# Editing a minibinder against an HTH cro/C1-type domain-containing protein

A helical leucine, touched by the binder through both backbone and side chain, marked the site on the target, an HTH cro/C1-type domain-containing protein. The starting binder had 91 residues and met this site mainly through its fourth helix and the preceding loop. All structures and binding changes were computed predictions, not laboratory measurements.

Target sequence (possibly a single domain): MWLTTEAFNVIVNRLKVYRAANGWTQQDLADRLGVTRQTIAAVENGKYSLSLKMAFDIAKAFGVQLQDVFQDADEKDK

Starting binder: MSEELRRALEEAVEAFREAGRHPEGGSLSKEEYYRLMERKAELIRRAARGGPEALRRVERYLEKAAEPKYGPAIIRAFLALMRLIRVAERQ

The predicted pose of the binder on its target:
Amino acid sequence: MWLTTEAFNVIVNRLKVYRAANGWTQQDLADRLGVTRQTIAAVENGKYSLSLKMAFDIAKAFGVQLQDVFQDADEKDK
Amino acid sequence: MSEELRRALEEAVEAFREAGRHPEGGSLSKEEYYRLMERKAELIRRAARGGPEALRRVERYLEKAAEPKYGPAIIRAFLALMRLIRVAERQ
């Protein structure tokens, strides 16, 4: 059986938007979070198994709430 | 209660129950994790009777108590809880 994580776990994000609003590179955000730039790139592209802690840390780094950065693609249009 | 609030509450409750079916990387057994998430869902249901301030207290408690290794299912559950709080605040 061929399943992808993305087919069953659709959390969309606005990292690029908030990062750009702050004038930050991926490296700048990575430094603030204590992770690699490659990790940030993977998160932005939906290829990273994101922990709840990291999701909240990202939102805190941008000074916004979790739901401002991350949305459930199946339900955000409601 | 408004239809919007009722729907948001049921979505948050079900999201926590669904997260309990996916014990991703935690230290608890499958049964312990399922029962923990069921208790969290019930806490949310009870807090909804107390309005948005009660829901915000529960959210902060649940955030502080969350294991850092729980993955996408718990994130979806918290998103549903945040939406419930926003809906409740608009009532």
């Amino acid at each position: 059986m061929w399943l992808t994580t993305e087919a069953f776990n659709v959390i969309v994000n606005r990292l690029k938007v908030y990062r750009a609003a702050n004038g930050w590179t991926q490296q700048d955000l990575a430094d603030r979070l204590g992770v690699t730039r490659q990790t940030i790139a993977a998160v932005e592209n939906g290829k990273y198994s994101l922990s709840l802690k990291m999701a909240f840390d990202i939102a805190k780094a941008f000074g916004v709430q979790l739901q401002d950065v991350f949305q459930d693609a199946d339900e955000k249009d409601k | 209660m408004s239809e919007e609030l009722r729907r948001a509450l049921e979505e948050a409750v079900e999201a926590f129950r669904e997260a309990g079916r996916h014990p991703e990387g935690g230290s608890l057994s499958k049964e312990e994790y399922y029962r923990l998430m069921e208790r969290k869902a019930e806490l949310i249901r009870r807090a909804a009777r107390g309005g948005p301030e009660a829901l915000r207290r529960v959210e902060r408690y649940l955030e502080k108590a969350a294991e850092p290794k729980y993955g996408p299912a718990i994130i979806r559950a918290f998103l549903a809880l945040m939406r419930l709080i926003r809906v409740a605040e608009r009532q």

Each mutant was made from the best design so far, called the template. Residues belong to the binder unless assigned to the target.

## I75->F + R86->Y

In helix 4, I75 nestled among target I11, L50, S51, L52 and A55, while R86 grazed target Q67. Predicted binding after these edits was far worse than the template's. No reliable complex emerged. Phenylalanine may have overfilled the pocket, although neither edit was tested alone.

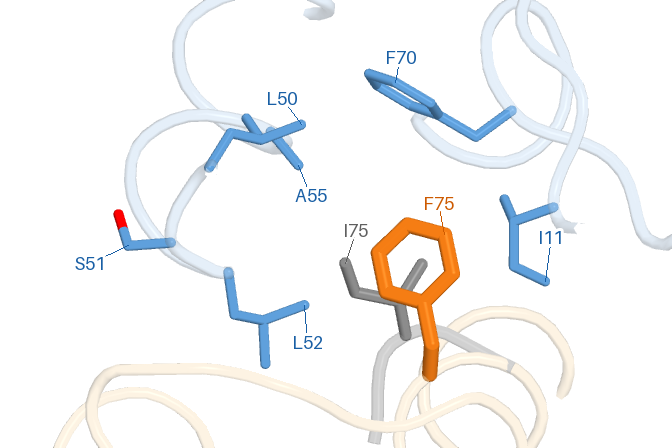
I75->F, with the old side chain gray, the new one orange, and target I11, L50, S51, L52, A55 and F70 blue. Only one of the repeated predictions is pictured each time, with dashes for its possible hydrogen bonds; the text counts only contacts that most of the models share.

## F78->Y + R83->N

On the same helix, F78 lay against target L52 and F56, and R83 formed a salt bridge with target E75. For this mutant, modelled association was disfavored relative to the template. Its placement was uncertain, perhaps reflecting a hydroxyl in a nonpolar patch, the lost charge pair, or both.

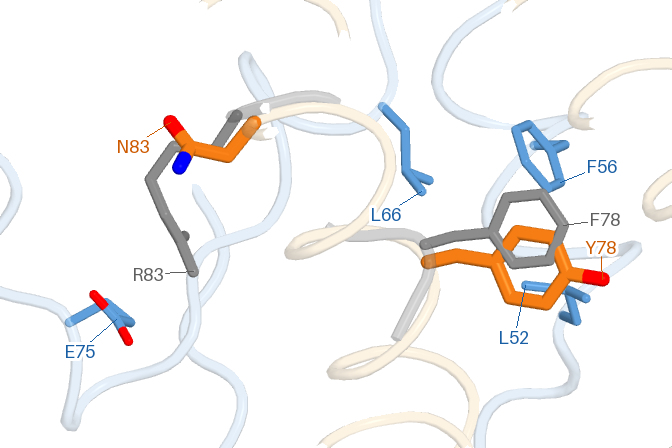
F78->Y + R83->N with target L52, F56, L66 and E75.

## F78->Y

This mutant changed only the ring touching target L52 and F56. The predicted result was a loss of binding. Y78 kept both neighbors, suggesting that the cost lay in partly burying its polar hydroxyl.

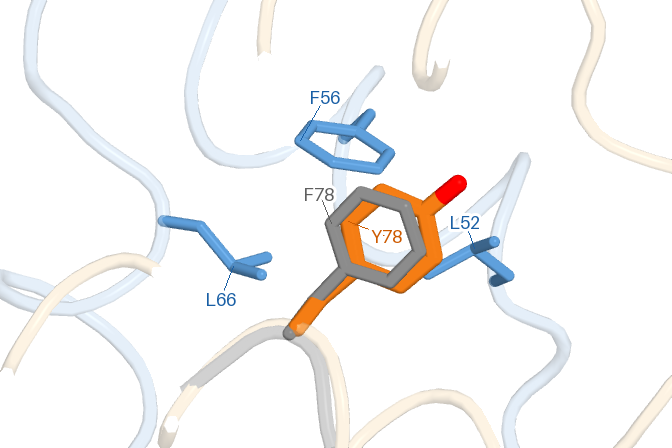
F78->Y beside target L52, F56 and L66.

## E59->N + R76->F

E59 in helix 3 brushed target F56; R76 in helix 4 contacted target I11 and paired with target D72. Swapped into the template, the edits severely impaired predicted binding. No dependable pose remained. Removing the arginine's salt bridge was a plausible cause, though E59->N may have contributed.

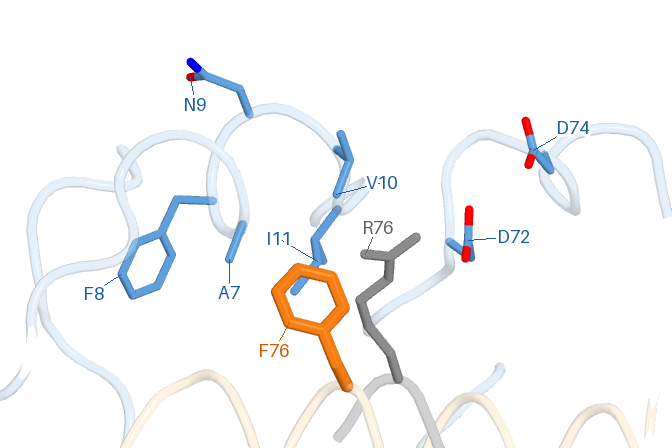
R76->F near target V10, I11, D72 and D74.

## F78->L

Leucine replaced the aromatic ring beside target L52 and F56. Upon this edit, the complex was predicted to form less readily. The binder could not be placed with confidence, and leucine probably covered this patch less fully than phenylalanine.

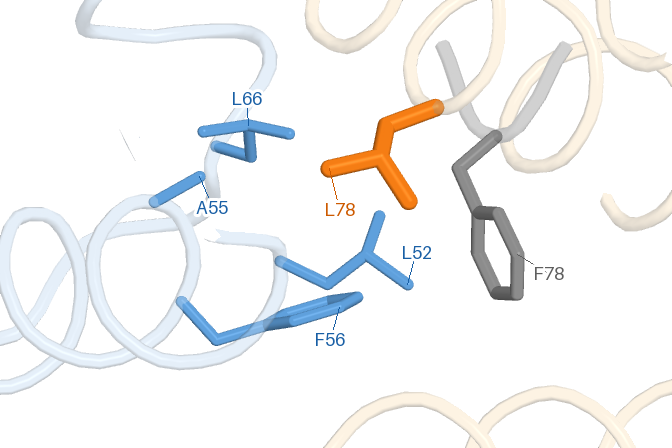
F78->L with target L52, A55, F56 and L66.

## E63->H

E63 in helix 3 rested on target F56 and formed a salt bridge with target K60. Computed binding after the edit was worse than the template's. H63 still touched target F56 but lacked the bridge, a likely cost. The P68 hydrogen bond to target S51 and the R83 bridge to target E75 also disappeared.

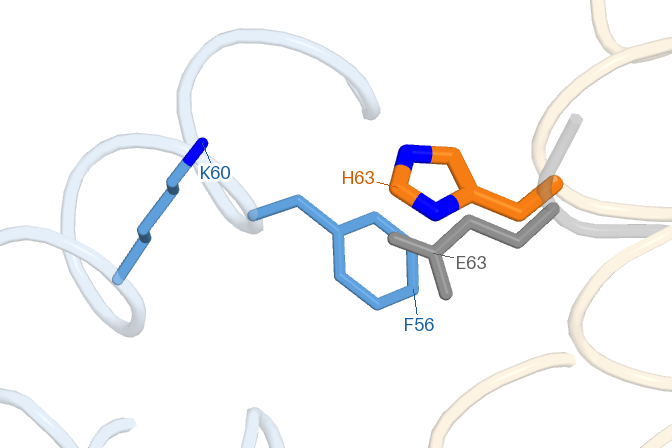
E63->H beside target F56 and K60.

## L62->I + K69->L

Neither L62 in helix 3 nor K69 in the following loop touched the target consistently. For this mutant, predicted association was favored over the template, and it became the new template.

I62 lightly touched target L52, while L69 packed against it and made a backbone hydrogen bond with it. G71 gained a backbone bond to target L50, and Y70 and F78 added packing. P68 lost its bond to target S51, and L79 and M82 shed some packing. Nonpolar cover around target L52 may have reseated the loop, but the edits' shares were not separated.

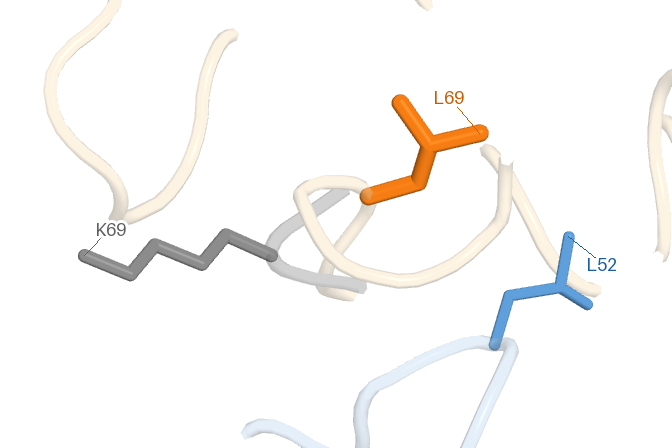
K69->L beside target L52.

## I62->W + E63->L

I62 skimmed target L52, and E63 engaged target F56 and K60. Taking on both edits brought a large predicted loss of binding. W62 found no steady partner, L63 lay on target L52 and F56 without a salt bridge, and I74, F78 and M82 lost contacts. The added bulk or the missing charge could have been responsible.

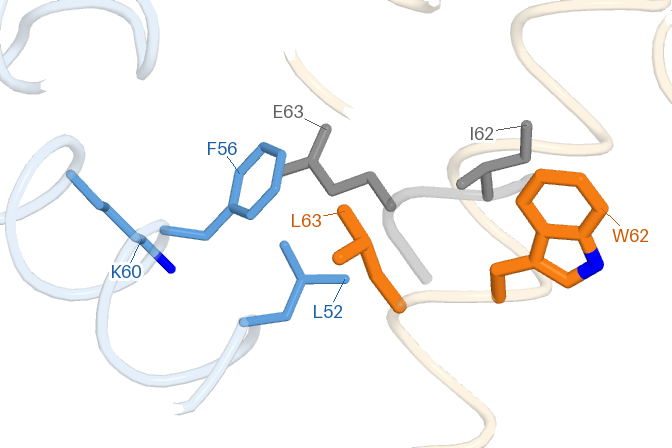
I62->W + E63->L with target L52, F56 and K60.

## E24->K + I74->L

Loop residue E24 hydrogen-bonded to target S49, and I74 in helix 4 touched target L52. Introduced into the template, the pair impaired modelled binding. K24 only grazed target S49, L74 kept its contact, and R76 gained a bridge to target D74. Either the lost hydrogen bond or the altered branching at 74 may have mattered.

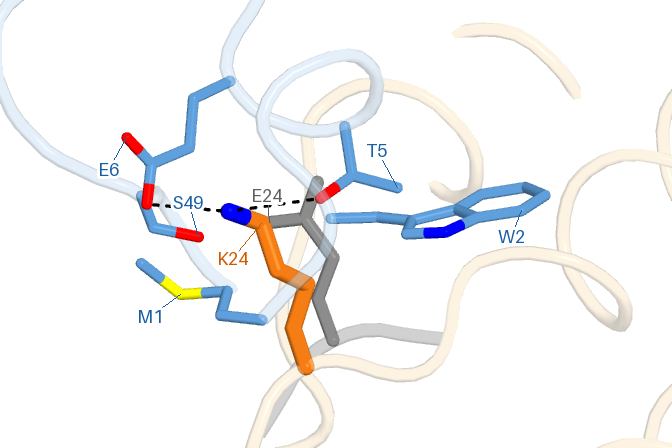
E24->K near target W2, T5, E6 and S49.

## I62->A

This edit shortened the side chain at the edge of target L52. The complex was then expected to form far less readily. A62 made no steady target contact, F78 and M82 left target L66, and R83 stopped packing against target E75. Isoleucine may therefore have helped to position helix 4.

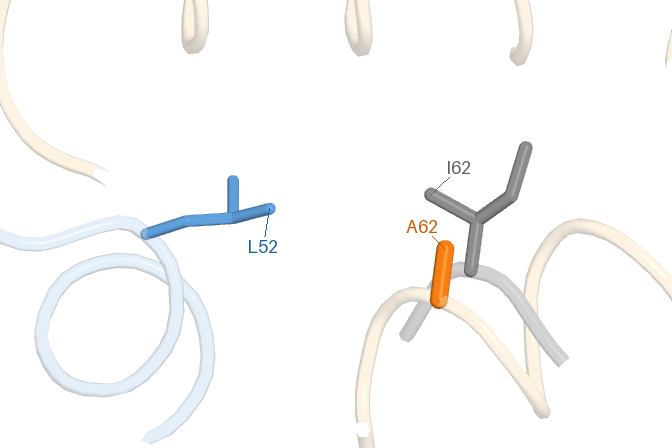
I62->A beside target L52.

## A66->Q + L79->V

Loop residue A66 sat against target L52 and K53, and L79 in helix 4 against target L66, Q67 and Q71. Predicted binding after the edits fell below the template's. Q66 lost steady contact, and V79 reached only target Q67. Glutamine may have been too large for its place, or valine too short.

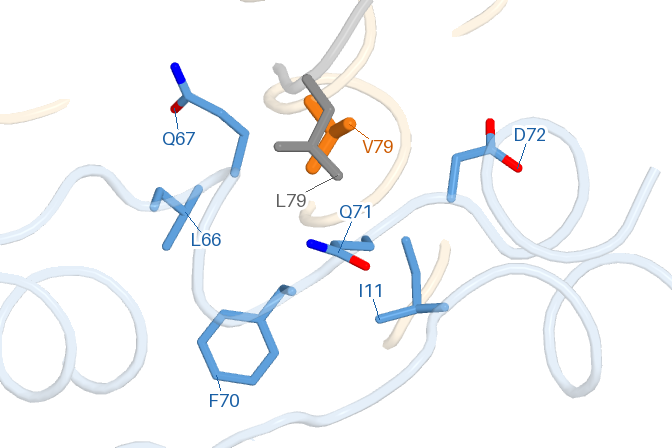
L79->V among target L66, Q67, F70 and Q71.

## L79->N

Asparagine replaced the leucine touching target L66, Q67 and Q71. Computed association was strongly disfavored relative to the template. No trustworthy arrangement emerged. Because the two residues are similar in size, burial of a polar amide was the likely problem.

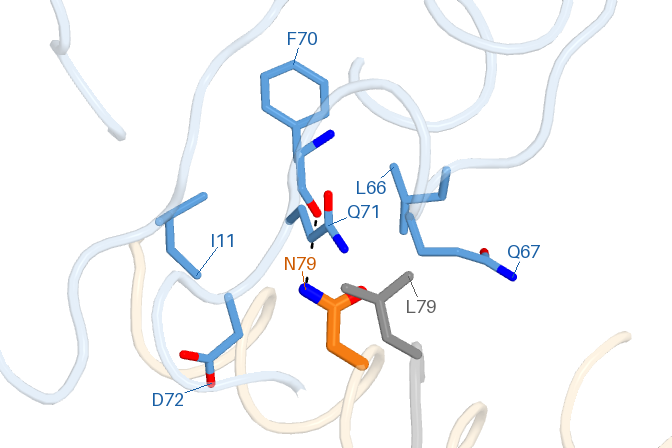
L79->N among target L66, Q67, F70 and Q71.

## E63->D

This edit shortened the acid contacting target F56 and K60 by one methylene. The predicted result was a large loss of binding. D63 held neither partner, although A65 now touched target K53. Negative charge was apparently insufficient without glutamate's reach.

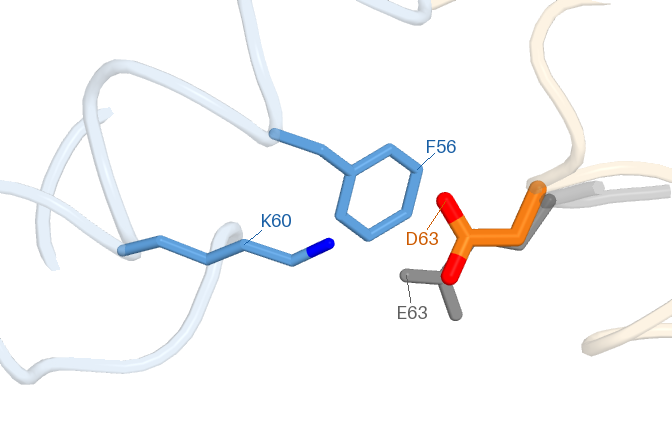
E63->D beside target F56 and K60.

## P72->A

P72, at the start of helix 4, leaned on target W2 and I11. Swapped into the template, alanine greatly boosted predicted binding and was carried forward.

A72 contacted target I11 and Y48, Y70 reached target L50, and both I75 and L79 reached target F70. Removing the proline ring probably let the helix settle closer to this hydrophobic surface. The E24 hydrogen bond to target S49 vanished, suggesting that it was dispensable.

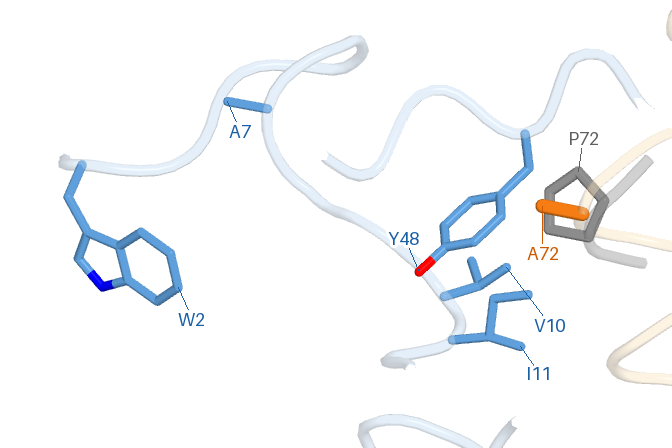
P72->A with target W2, I11 and Y48.

## H22->R + A65->L

Neither H22 in a loop nor A65 in helix 3 had a steady target partner. Upon these edits, the modelled complex formed far less readily. The new residues also lacked partners, so direct contacts did not explain the result. Elsewhere, E24 regained its hydrogen bond, while Y70, A72 and I75 lost their newly acquired packing.

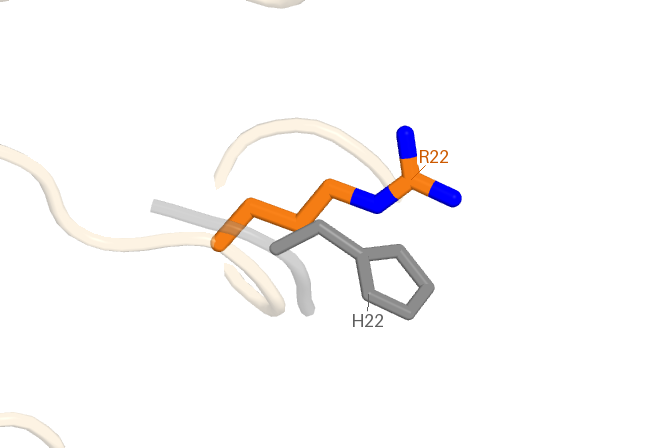
H22->R, with no target residue near enough to be drawn.

## L69->E

L69 engaged target L52 through both packing and a backbone hydrogen bond. Predicted binding after the edit was far worse than the template's. E69 kept the bond but not the packing, and Y70, A72 and I75 lost contact with target L50, Y48 and F70, respectively. A nonpolar side chain here seemed to help seat the loop.

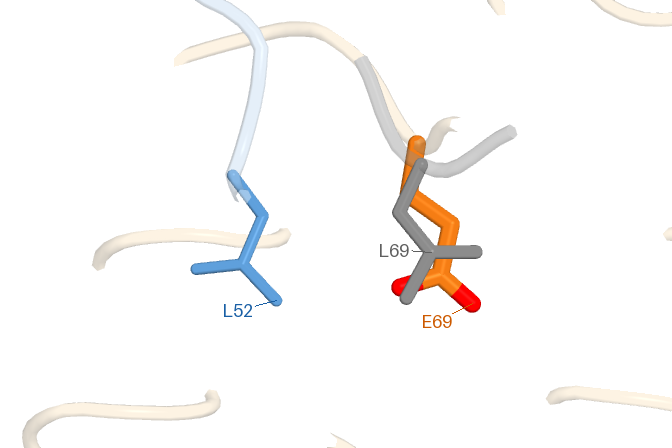
L69->E beside target L52.

## L62->I + K69->L + P72->A

The best design overall carried these three edits. It had a confidently modelled interface and was predicted to bind far better than the starting binder.

Final binder: MSEELRRALEEAVEAFREAGRHPEGGSLSKEEYYRLMERKAELIRRAARGGPEALRRVERYIEKAAEPLYGAAIIRAFLALMRLIRVAERQ

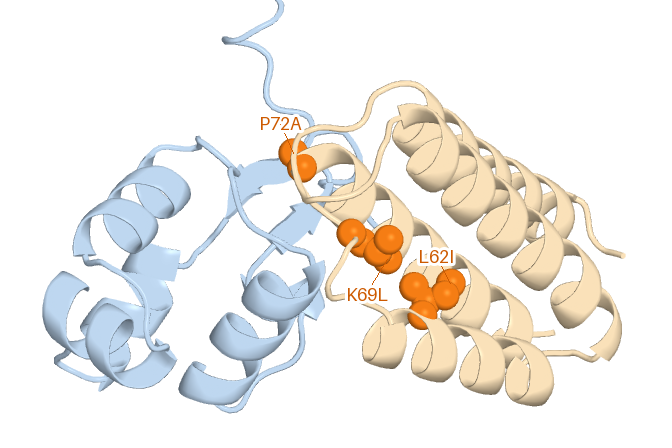
The final complex, with the target pale blue, the binder pale orange, and side chains differing from the start as orange spheres.

## What the predictions favored

The predictions favored nonpolar cover around target L52, supplied by A66, L69, I74 and F78, with backbone hydrogen bonds from L69 and G71 to target L52 and L50. Along helix 4, they favored a small alanine at 72 against target I11 and Y48, aliphatic I75 and L79 reaching target F70, and phenylalanine at 78 against target L52 and F56. Isoleucine suited position 62 despite little direct contact.

The favored design also kept R76 and R83, both finally paired with target D72. Glutamate was preferred at 63, where it lay on target F56, although its bridge to target K60 was not evident in the final model.

Single edits argued against alanine at 62, histidine or aspartate at 63, glutamate at 69, proline at 72, tyrosine or leucine at 78, and asparagine at 79. Aromatics at 62, 75 and 76 and larger residues at 65 and 66 appeared only in disfavored pairs, so the case for avoiding them was less certain.